# Designing a minibinder against an Agromyces DUF3710 domain-containing protein

The target, a DUF3710 domain-containing protein from Agromyces: MTLLRYVRADGRRVPAEYETVEVDPDGRLAGWRSVAVGAVGSFEGAIADDEVDDLRALVERAQAAPAPGAIRRPGAASETLELGDGSAVEVAGLDPADDPAWSELVARGRDLLERQGAFPVAAIGLDAERGRLELLGTHRLELDLSDAVVTRYGWMPDGALAGEASAPLDAGGRVRAEPGWSLELPPAGEGLPSDAAVQTVVRFAIVAAGTSVAVEVATEPPD

The starting binder: MKETYRAKVIDEDGEEVELLITIDYRENKRGEPIMAVVFREIDEDGEPTKPFARRILFKERDVENYIAHKLLGFPEVLELEKL

In silico complex, binder last:
Amino acid sequence: MTLLRYVRADGRRVPAEYETVEVDPDGRLAGWRSVAVGAVGSFEGAIADDEVDDLRALVERAQAAPAPGAIRRPGAASETLELGDGSAVEVAGLDPADDPAWSELVARGRDLLERQGAFPVAAIGLDAERGRLELLGTHRLELDLSDAVVTRYGWMPDGALAGEASAPLDAGGRVRAEPGWSLELPPAGEGLPSDAAVQTVVRFAIVAAGTSVAVEVATEPPD
Amino acid sequence: MKETYRAKVIDEDGEEVELLITIDYRENKRGEPIMAVVFREIDEDGEPTKPFARRILFKERDVENYIAHKLLGFPEVLELEKL
């Protein structure tokens, strides 16, 4: 039984954006990120009992309010709240003045989505300092690296985006990552200026239920 | 295509600082959309300074989130305005 499930999705993007967080009545968090800074994959955590009580009250207030008037535009990114009564509600673009109870619940959903990042259970992180991918958490993860690509974007000191370089990861296809797994990235190519600050992005796939799901993880650039 | 925001914040010394935030909507070499976001201060002559933060974003909704996150690093945000 789910107390709240919050979903953000954008199928126009490659890889498709799909991010979820789900909270059960006992305060367990579970979720997924397909496109993110830091780490992509599965997350599991918990919130405190008083946070569960607050969330339950927010859900009840939203259920008592009129249904929001949001209409999903064709081709637009979506935001969906799924409640424990089985209802699913489109909430993209809500105006807090028009739908205050739903807007407050959406804000909590977004906060939970951000907080779940602290709790990887089977996620691939990008360690820019060491130049490697690494499995985070306690669970194994099957990867499909056959089409994996590293892209690096170079920033000049004056703020201009000065370069872009890509290389295949060249890691041999399907890989079972056990806890402790890592993979060195190829070095930065010659196509970036030597004084550029670098932001790194890796695209690959995670195998879930026998299906390769495209994902993309990026570093934060140095400030 | 570019979008521009102006912000007024209070810095760690209690001084009011004006910021210029630019978002350059571009494509990477594969033709995929990216957003290059740059933060600068505006000096007393009205000129933008060197960037103090910059990032490539890959999700359009993250632009607002990134801007909000960087602004929360200041003691106080007085204004945020899209130009």

All structures and binding outcomes here are computer predictions, not measurements.

## The binder's strands and neighboring loop

Problem: What does changing the binder's arginine 54 to leucine, on strand 4, do?

Solution: The candidate is predicted to bind worse, so the starting design remains the parent, the best so far. Neither docks reliably, so no contact explains this uncertain difference.

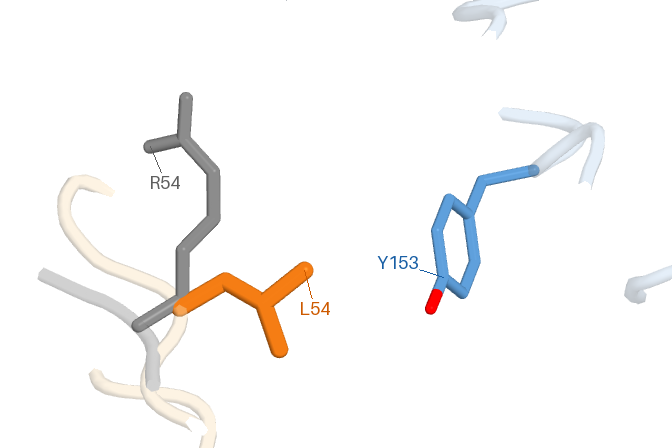
Arginine 54 to leucine near target Tyr153, overlaid with the old side chain gray, the new one orange and target residues blue. Here and below, any dashes link polar atoms that lie close in one sampled model; the description keeps to bonds found in a majority of the models.

Problem: What about asparagine 28 to lysine, on strand 2?

Solution: This too is predicted to bind worse. Again, neither binder settles convincingly on the target, leaving the cause unknown.

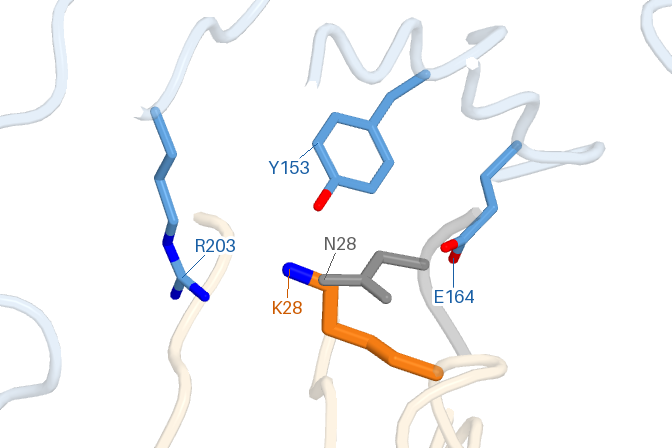
Asparagine 28 to lysine, overlaid near target Tyr153, Glu164 and Arg203.

Problem: How does lysine 59 to asparagine fare, in the loop after strand 4?

Solution: It is predicted to bind better and becomes the parent. The binder now has a credible placement, with Asn59 grazing the target's Arg13 and Glu17. A shorter, neutral side chain may suit these mixed charges.

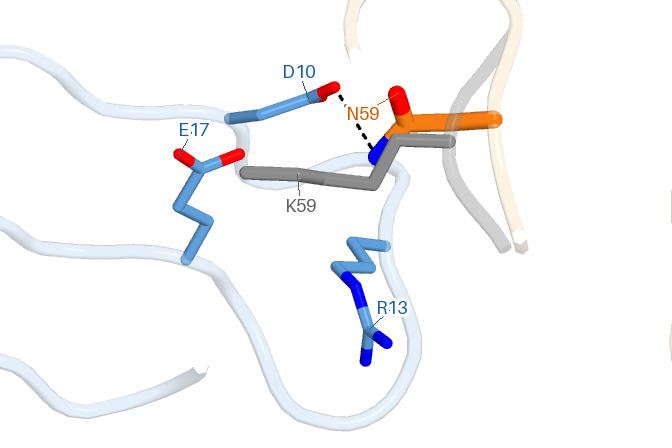
Lysine 59 to asparagine, overlaid near target Asp10, Arg13 and Glu17.

Problem: What follows from phenylalanine 58 to tryptophan, in the same loop?

Solution: The candidate is predicted to bind worse. Phe58 rests against the target's Arg13, Tyr153 and Val201. Tryptophan keeps Arg13 but trades the other two for Ala218, suggesting that its larger ring fits less well.

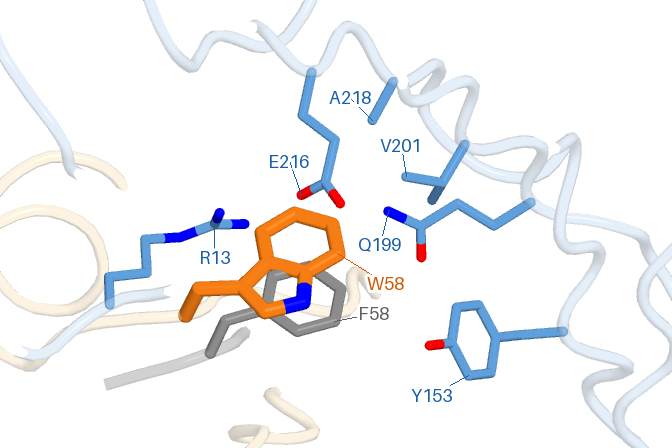
Phenylalanine 58 to tryptophan, with target Arg13, Tyr153, Val201 and Ala218.

Problem: On strand 4, what does arginine 55 to phenylalanine do?

Solution: Predicted binding is far worse. Arg55 forms a salt bridge with the target's Glu220, which phenylalanine cannot make, and no reliable complex remains.

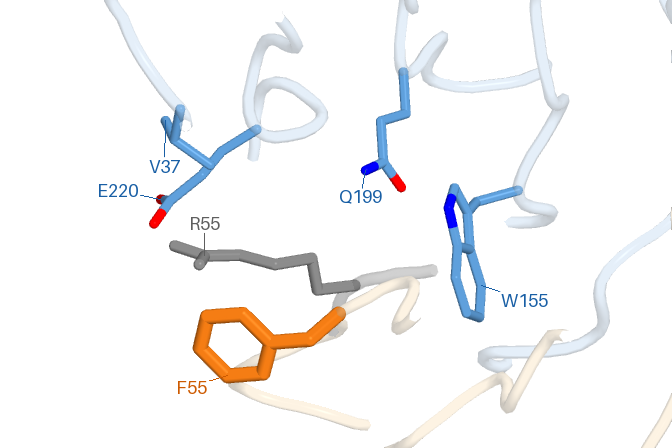
Arginine 55 to phenylalanine, overlaid near target Val37, Gln199 and Glu220.

Problem: What happens when alanine 36 to tryptophan, on strand 3, joins arginine 54 to phenylalanine and phenylalanine 58 to aspartate?

Solution: The candidate is predicted to bind far worse, without a dependable placement. The parent's Ala36 and Arg54 both lie against the target's Trp155. Crowding there or losing the Phe58 ring could be responsible.

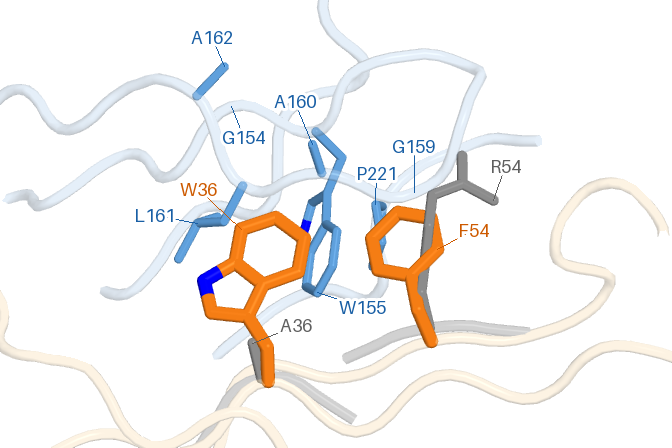
Arginine 54 to phenylalanine and alanine 36 to tryptophan, overlaid near target Trp155 and Leu161.

## The binder's helix

Problem: How does arginine 61 to tyrosine affect binding?

Solution: This candidate is predicted to bind worse. Arg61 meets the target's Arg8 and Ala77 and forms a salt bridge with Glu79, whereas tyrosine only brushes Arg12. The binder's Asn28 and Phe58 also lose their packing against target Tyr153, so the arginine may help orient the whole binder.

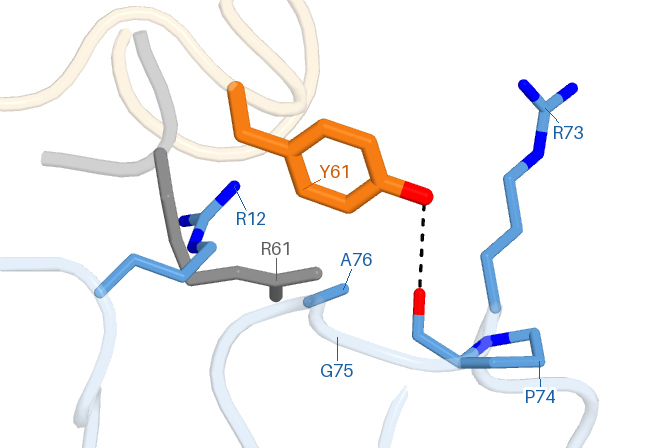
Arginine 61 to tyrosine, overlaid near target Arg12, Arg73 and Ala76.

Problem: Farther along, what does histidine 69 to serine do?

Solution: It is predicted to bind far better and is carried forward. Histidine only skims the target's Glu114, and serine makes no lasting contact. Elsewhere, the binder's Asn59 now packs against target Arg13, but the contacts hardly explain so large a gain.

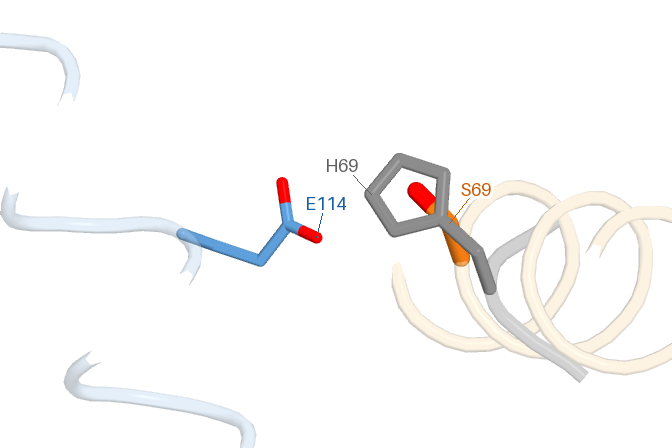
Histidine 69 to serine, with target Glu114.

## Strands 3 and 4 and the adjoining loop

Problem: What comes of valine 38 to arginine, on strand 3, with arginine 55 to isoleucine and phenylalanine 58 to lysine?

Solution: Far worse binding is predicted, with no trustworthy docking. Charges replace Val38, which touches target Trp155, and the Phe58 ring, while the bridge to target Glu220 goes. Burying charge is probably costly, though no edit is isolated.

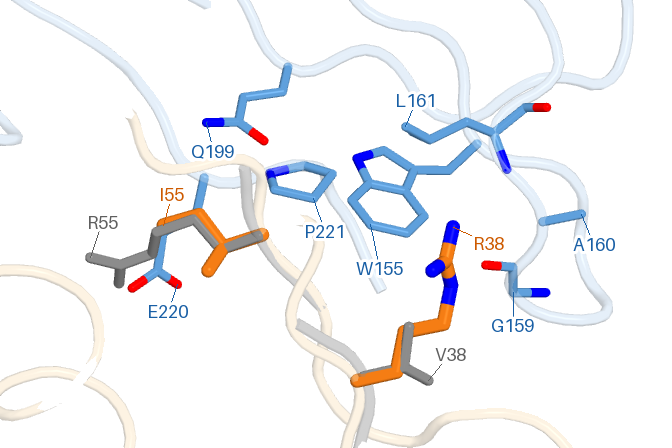
Arginine 55 to isoleucine and valine 38 to arginine, overlaid near target Trp155 and Glu220.

Problem: What comes of methionine 35 to tyrosine, on strand 3, with arginine 55 to phenylalanine and asparagine 59 to serine?

Solution: The candidate is predicted to bind better, and all three edits enter the parent. Phe55 exchanges the Glu220 salt bridge for packing against the target's Val37, Gln199 and Pro221, while binder Ile56 stops packing against Gln199. Ser59 still touches target Arg13 but lacks asparagine's hydrogen bonds to Asp10 and Glu17. Position 35 makes no steady contact before or after.

Phe55 alone was strongly unfavorable earlier, so its value seems to depend on Ser69, Ser59 or Tyr35. No single edit can take the credit.

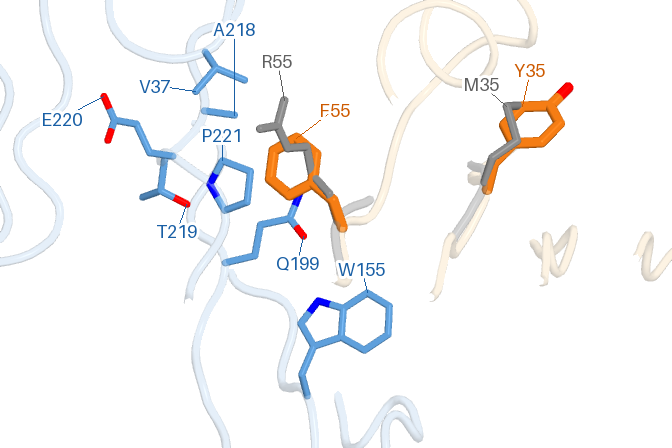
Arginine 55 to phenylalanine and methionine 35 to tyrosine, with target Val37, Gln199, Glu220 and Pro221.

Problem: How do valine 38 to glutamine, phenylalanine 55 to lysine and phenylalanine 58 to arginine fare together?

Solution: This combination is predicted to bind far worse and cannot be placed reliably. Side chains that cover the target's Trp155, Val37 and Tyr153, respectively, all turn polar or charged, probably undoing much of the hydrophobic packing.

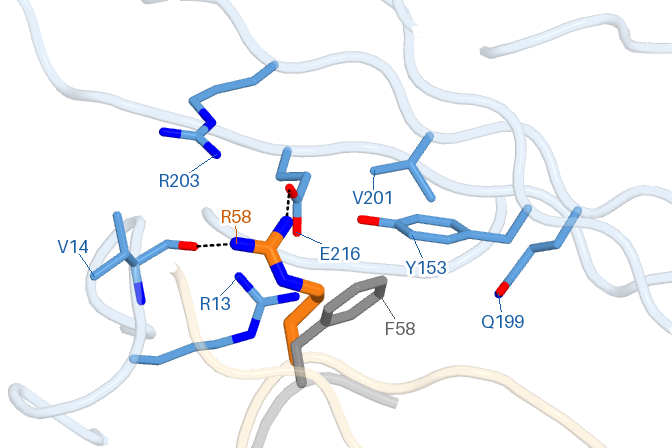
Phenylalanine 58 to arginine, with target Arg13, Tyr153, Val201 and Arg203.

Problem: What if Val38 stays, and arginine 54 to lysine accompanies phenylalanine 55 to lysine and phenylalanine 58 to arginine?

Solution: Predicted binding is again far worse, with no convincing complex. Arg54's contact with target Trp155 may matter, but the shared loss of both rings is the likelier cause. Arg58 might also repel the target's Arg13.

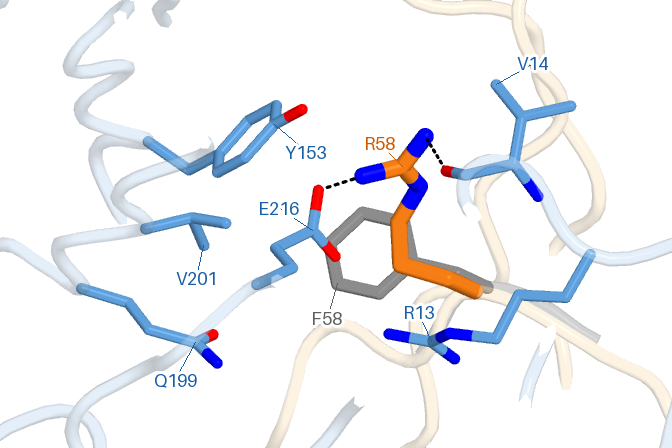
Phenylalanine 58 to arginine, with target Arg13, Val14, Tyr153 and Val201.

## Around the target's Trp155, Leu161 and Arg13

Problem: What does alanine 36 to leucine do on strand 3?

Solution: The candidate is predicted to bind worse. Alanine touches the target's Trp155 and Leu161, but leucine only Leu161. The binder's Arg26, Val38 and Phe55 lose target Leu161, Trp155 and Val37, respectively, although Ile34 gains target Tyr153 and Arg54 gains Pro157. The extra bulk appears to shift the sheet.

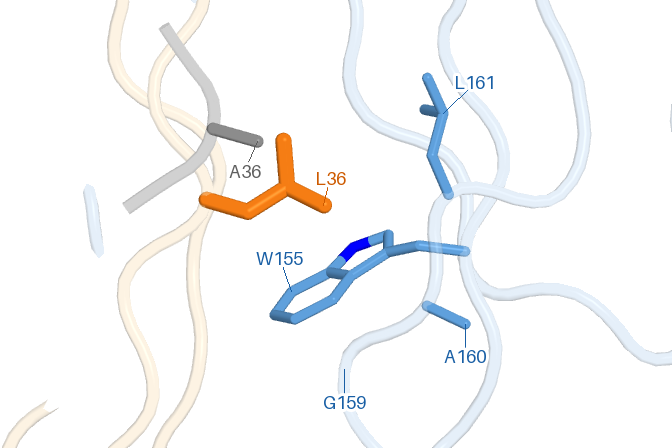
Alanine 36 to leucine, with target Trp155 and Leu161.

Problem: And isoleucine 56 to aspartate, on strand 4?

Solution: It is predicted to bind far worse, and reliable docking disappears. Ile56 nestles against the target's Tyr153, Trp155 and Leu161, and its backbone hydrogen-bonds to Gln199. A carboxylate likely pays heavily for shedding water in that hydrophobic patch.

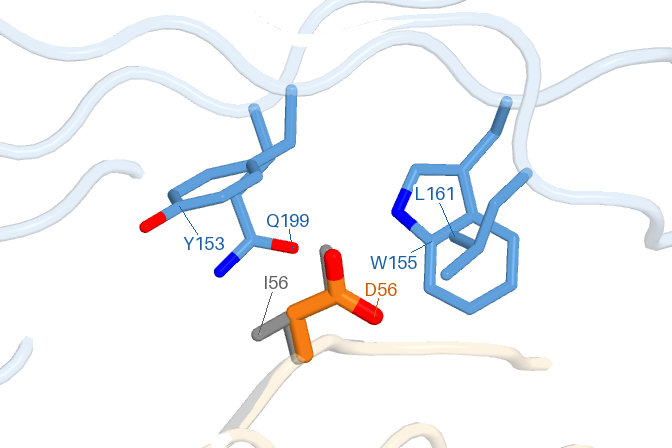
Isoleucine 56 to aspartate, overlaid near target Tyr153, Trp155, Leu161 and Gln199.

Problem: Back in the loop, what follows from serine 59 to glutamate?

Solution: Far worse binding is predicted, with no settled placement. Ser59 lies against the target's Arg13, which could attract glutamate, but Asp10 and Glu17 are nearby. Together with the original lysine, this suggests that long, charged side chains fit poorly here.

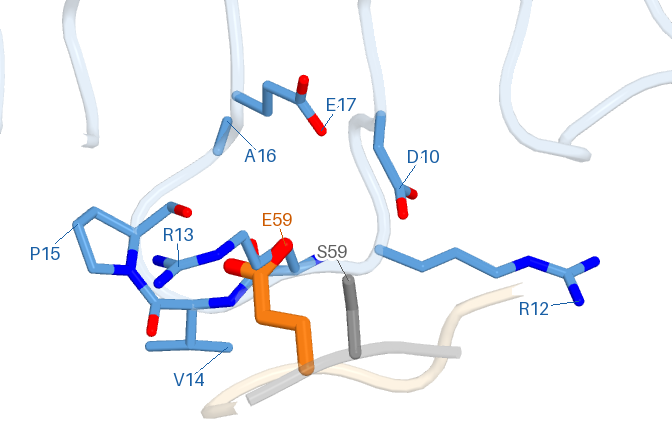
Serine 59 to glutamate, overlaid near target Asp10, Arg13 and Glu17.

Problem: Across strands 2 and 3, what do arginine 26 to aspartate, isoleucine 34 to leucine and alanine 36 to glycine do?

Solution: The candidate is predicted to bind far worse and lacks a credible complex. The parent's Arg26 and Ala36 touch target Leu161, while Ile34 grazes Tyr153. Shorter side chains may lose that packing, and glycine may loosen the strand, but the effects cannot be separated.

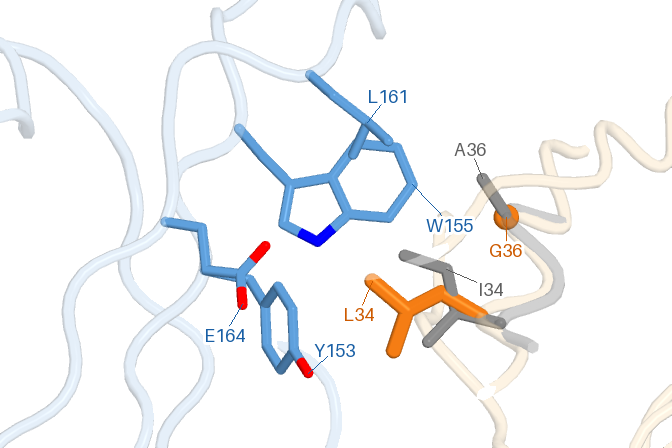
Alanine 36 to glycine and isoleucine 34 to leucine, overlaid near target Tyr153, Trp155 and Leu161.

Problem: How does valine 38 to methionine fare on strand 3?

Solution: It is predicted to bind worse. Methionine meets the target's Gly159 instead of Trp155. Binder Arg40 loses its hydrogen bond to target Asp158's backbone, Phe55 leaves Val37, and Phe58 leaves Arg13. New packing against the target's Tyr153, Gln199 and Pro222 apparently does not compensate.

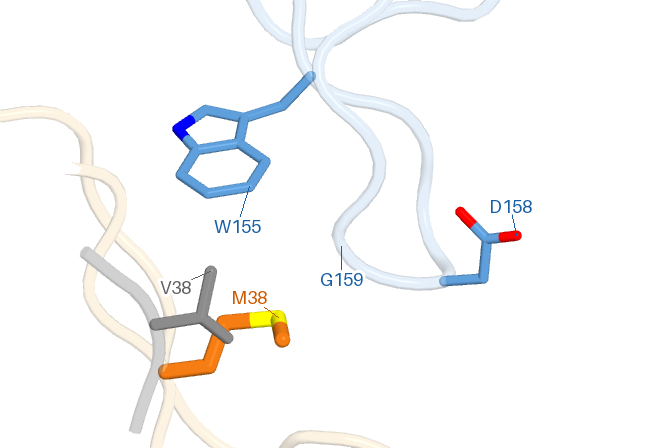
Valine 38 to methionine, with target Trp155, Asp158 and Gly159.

## The whole interface

The best design carries Tyr35, Phe55, Ser59 and Ser69. It is predicted to bind far better than the start, with a confidently modelled interface.

Its sequence: MKETYRAKVIDEDGEEVELLITIDYRENKRGEPIYAVVFREIDEDGEPTKPFARFILFSERDVENYIASKLLGFPEVLELEKL

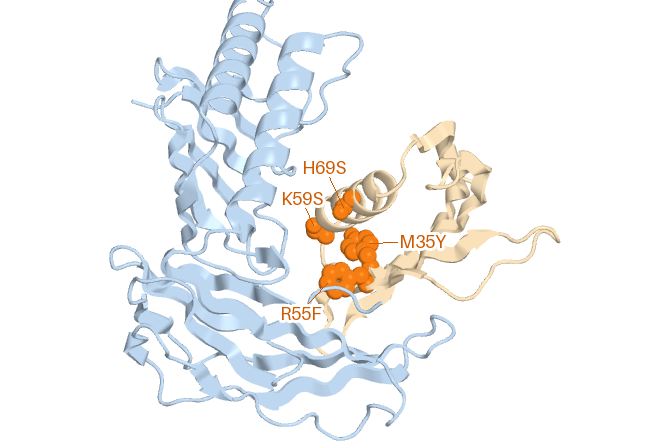
The final complex, with the target pale blue, the binder pale orange and side chains that differ from the start as orange spheres.

The predictions favor a hydrophobic center, with binder Ile56 against the target's Tyr153, Trp155 and Leu161, and Phe58 against Arg13, Tyr153 and Val201. Compact side chains at binder positions 36 and 38 suit target Trp155. Phe55 covers the target's Val37, Gln199 and Pro221, but is favored only alongside the other retained edits.

Around this center, the modelled contacts are largely polar. Binder Glu32, Arg61 and Asp62 form salt bridges with target Arg203, Glu17 and Arg13, respectively, and Asn28 hydrogen-bonds to Tyr153. The predictions prefer a small, neutral, polar residue at binder position 59, and serine over histidine at 69. They disfavor charge at 56, 58 or 59, extra bulk at 36, 38 or 58, and tyrosine in place of Arg61.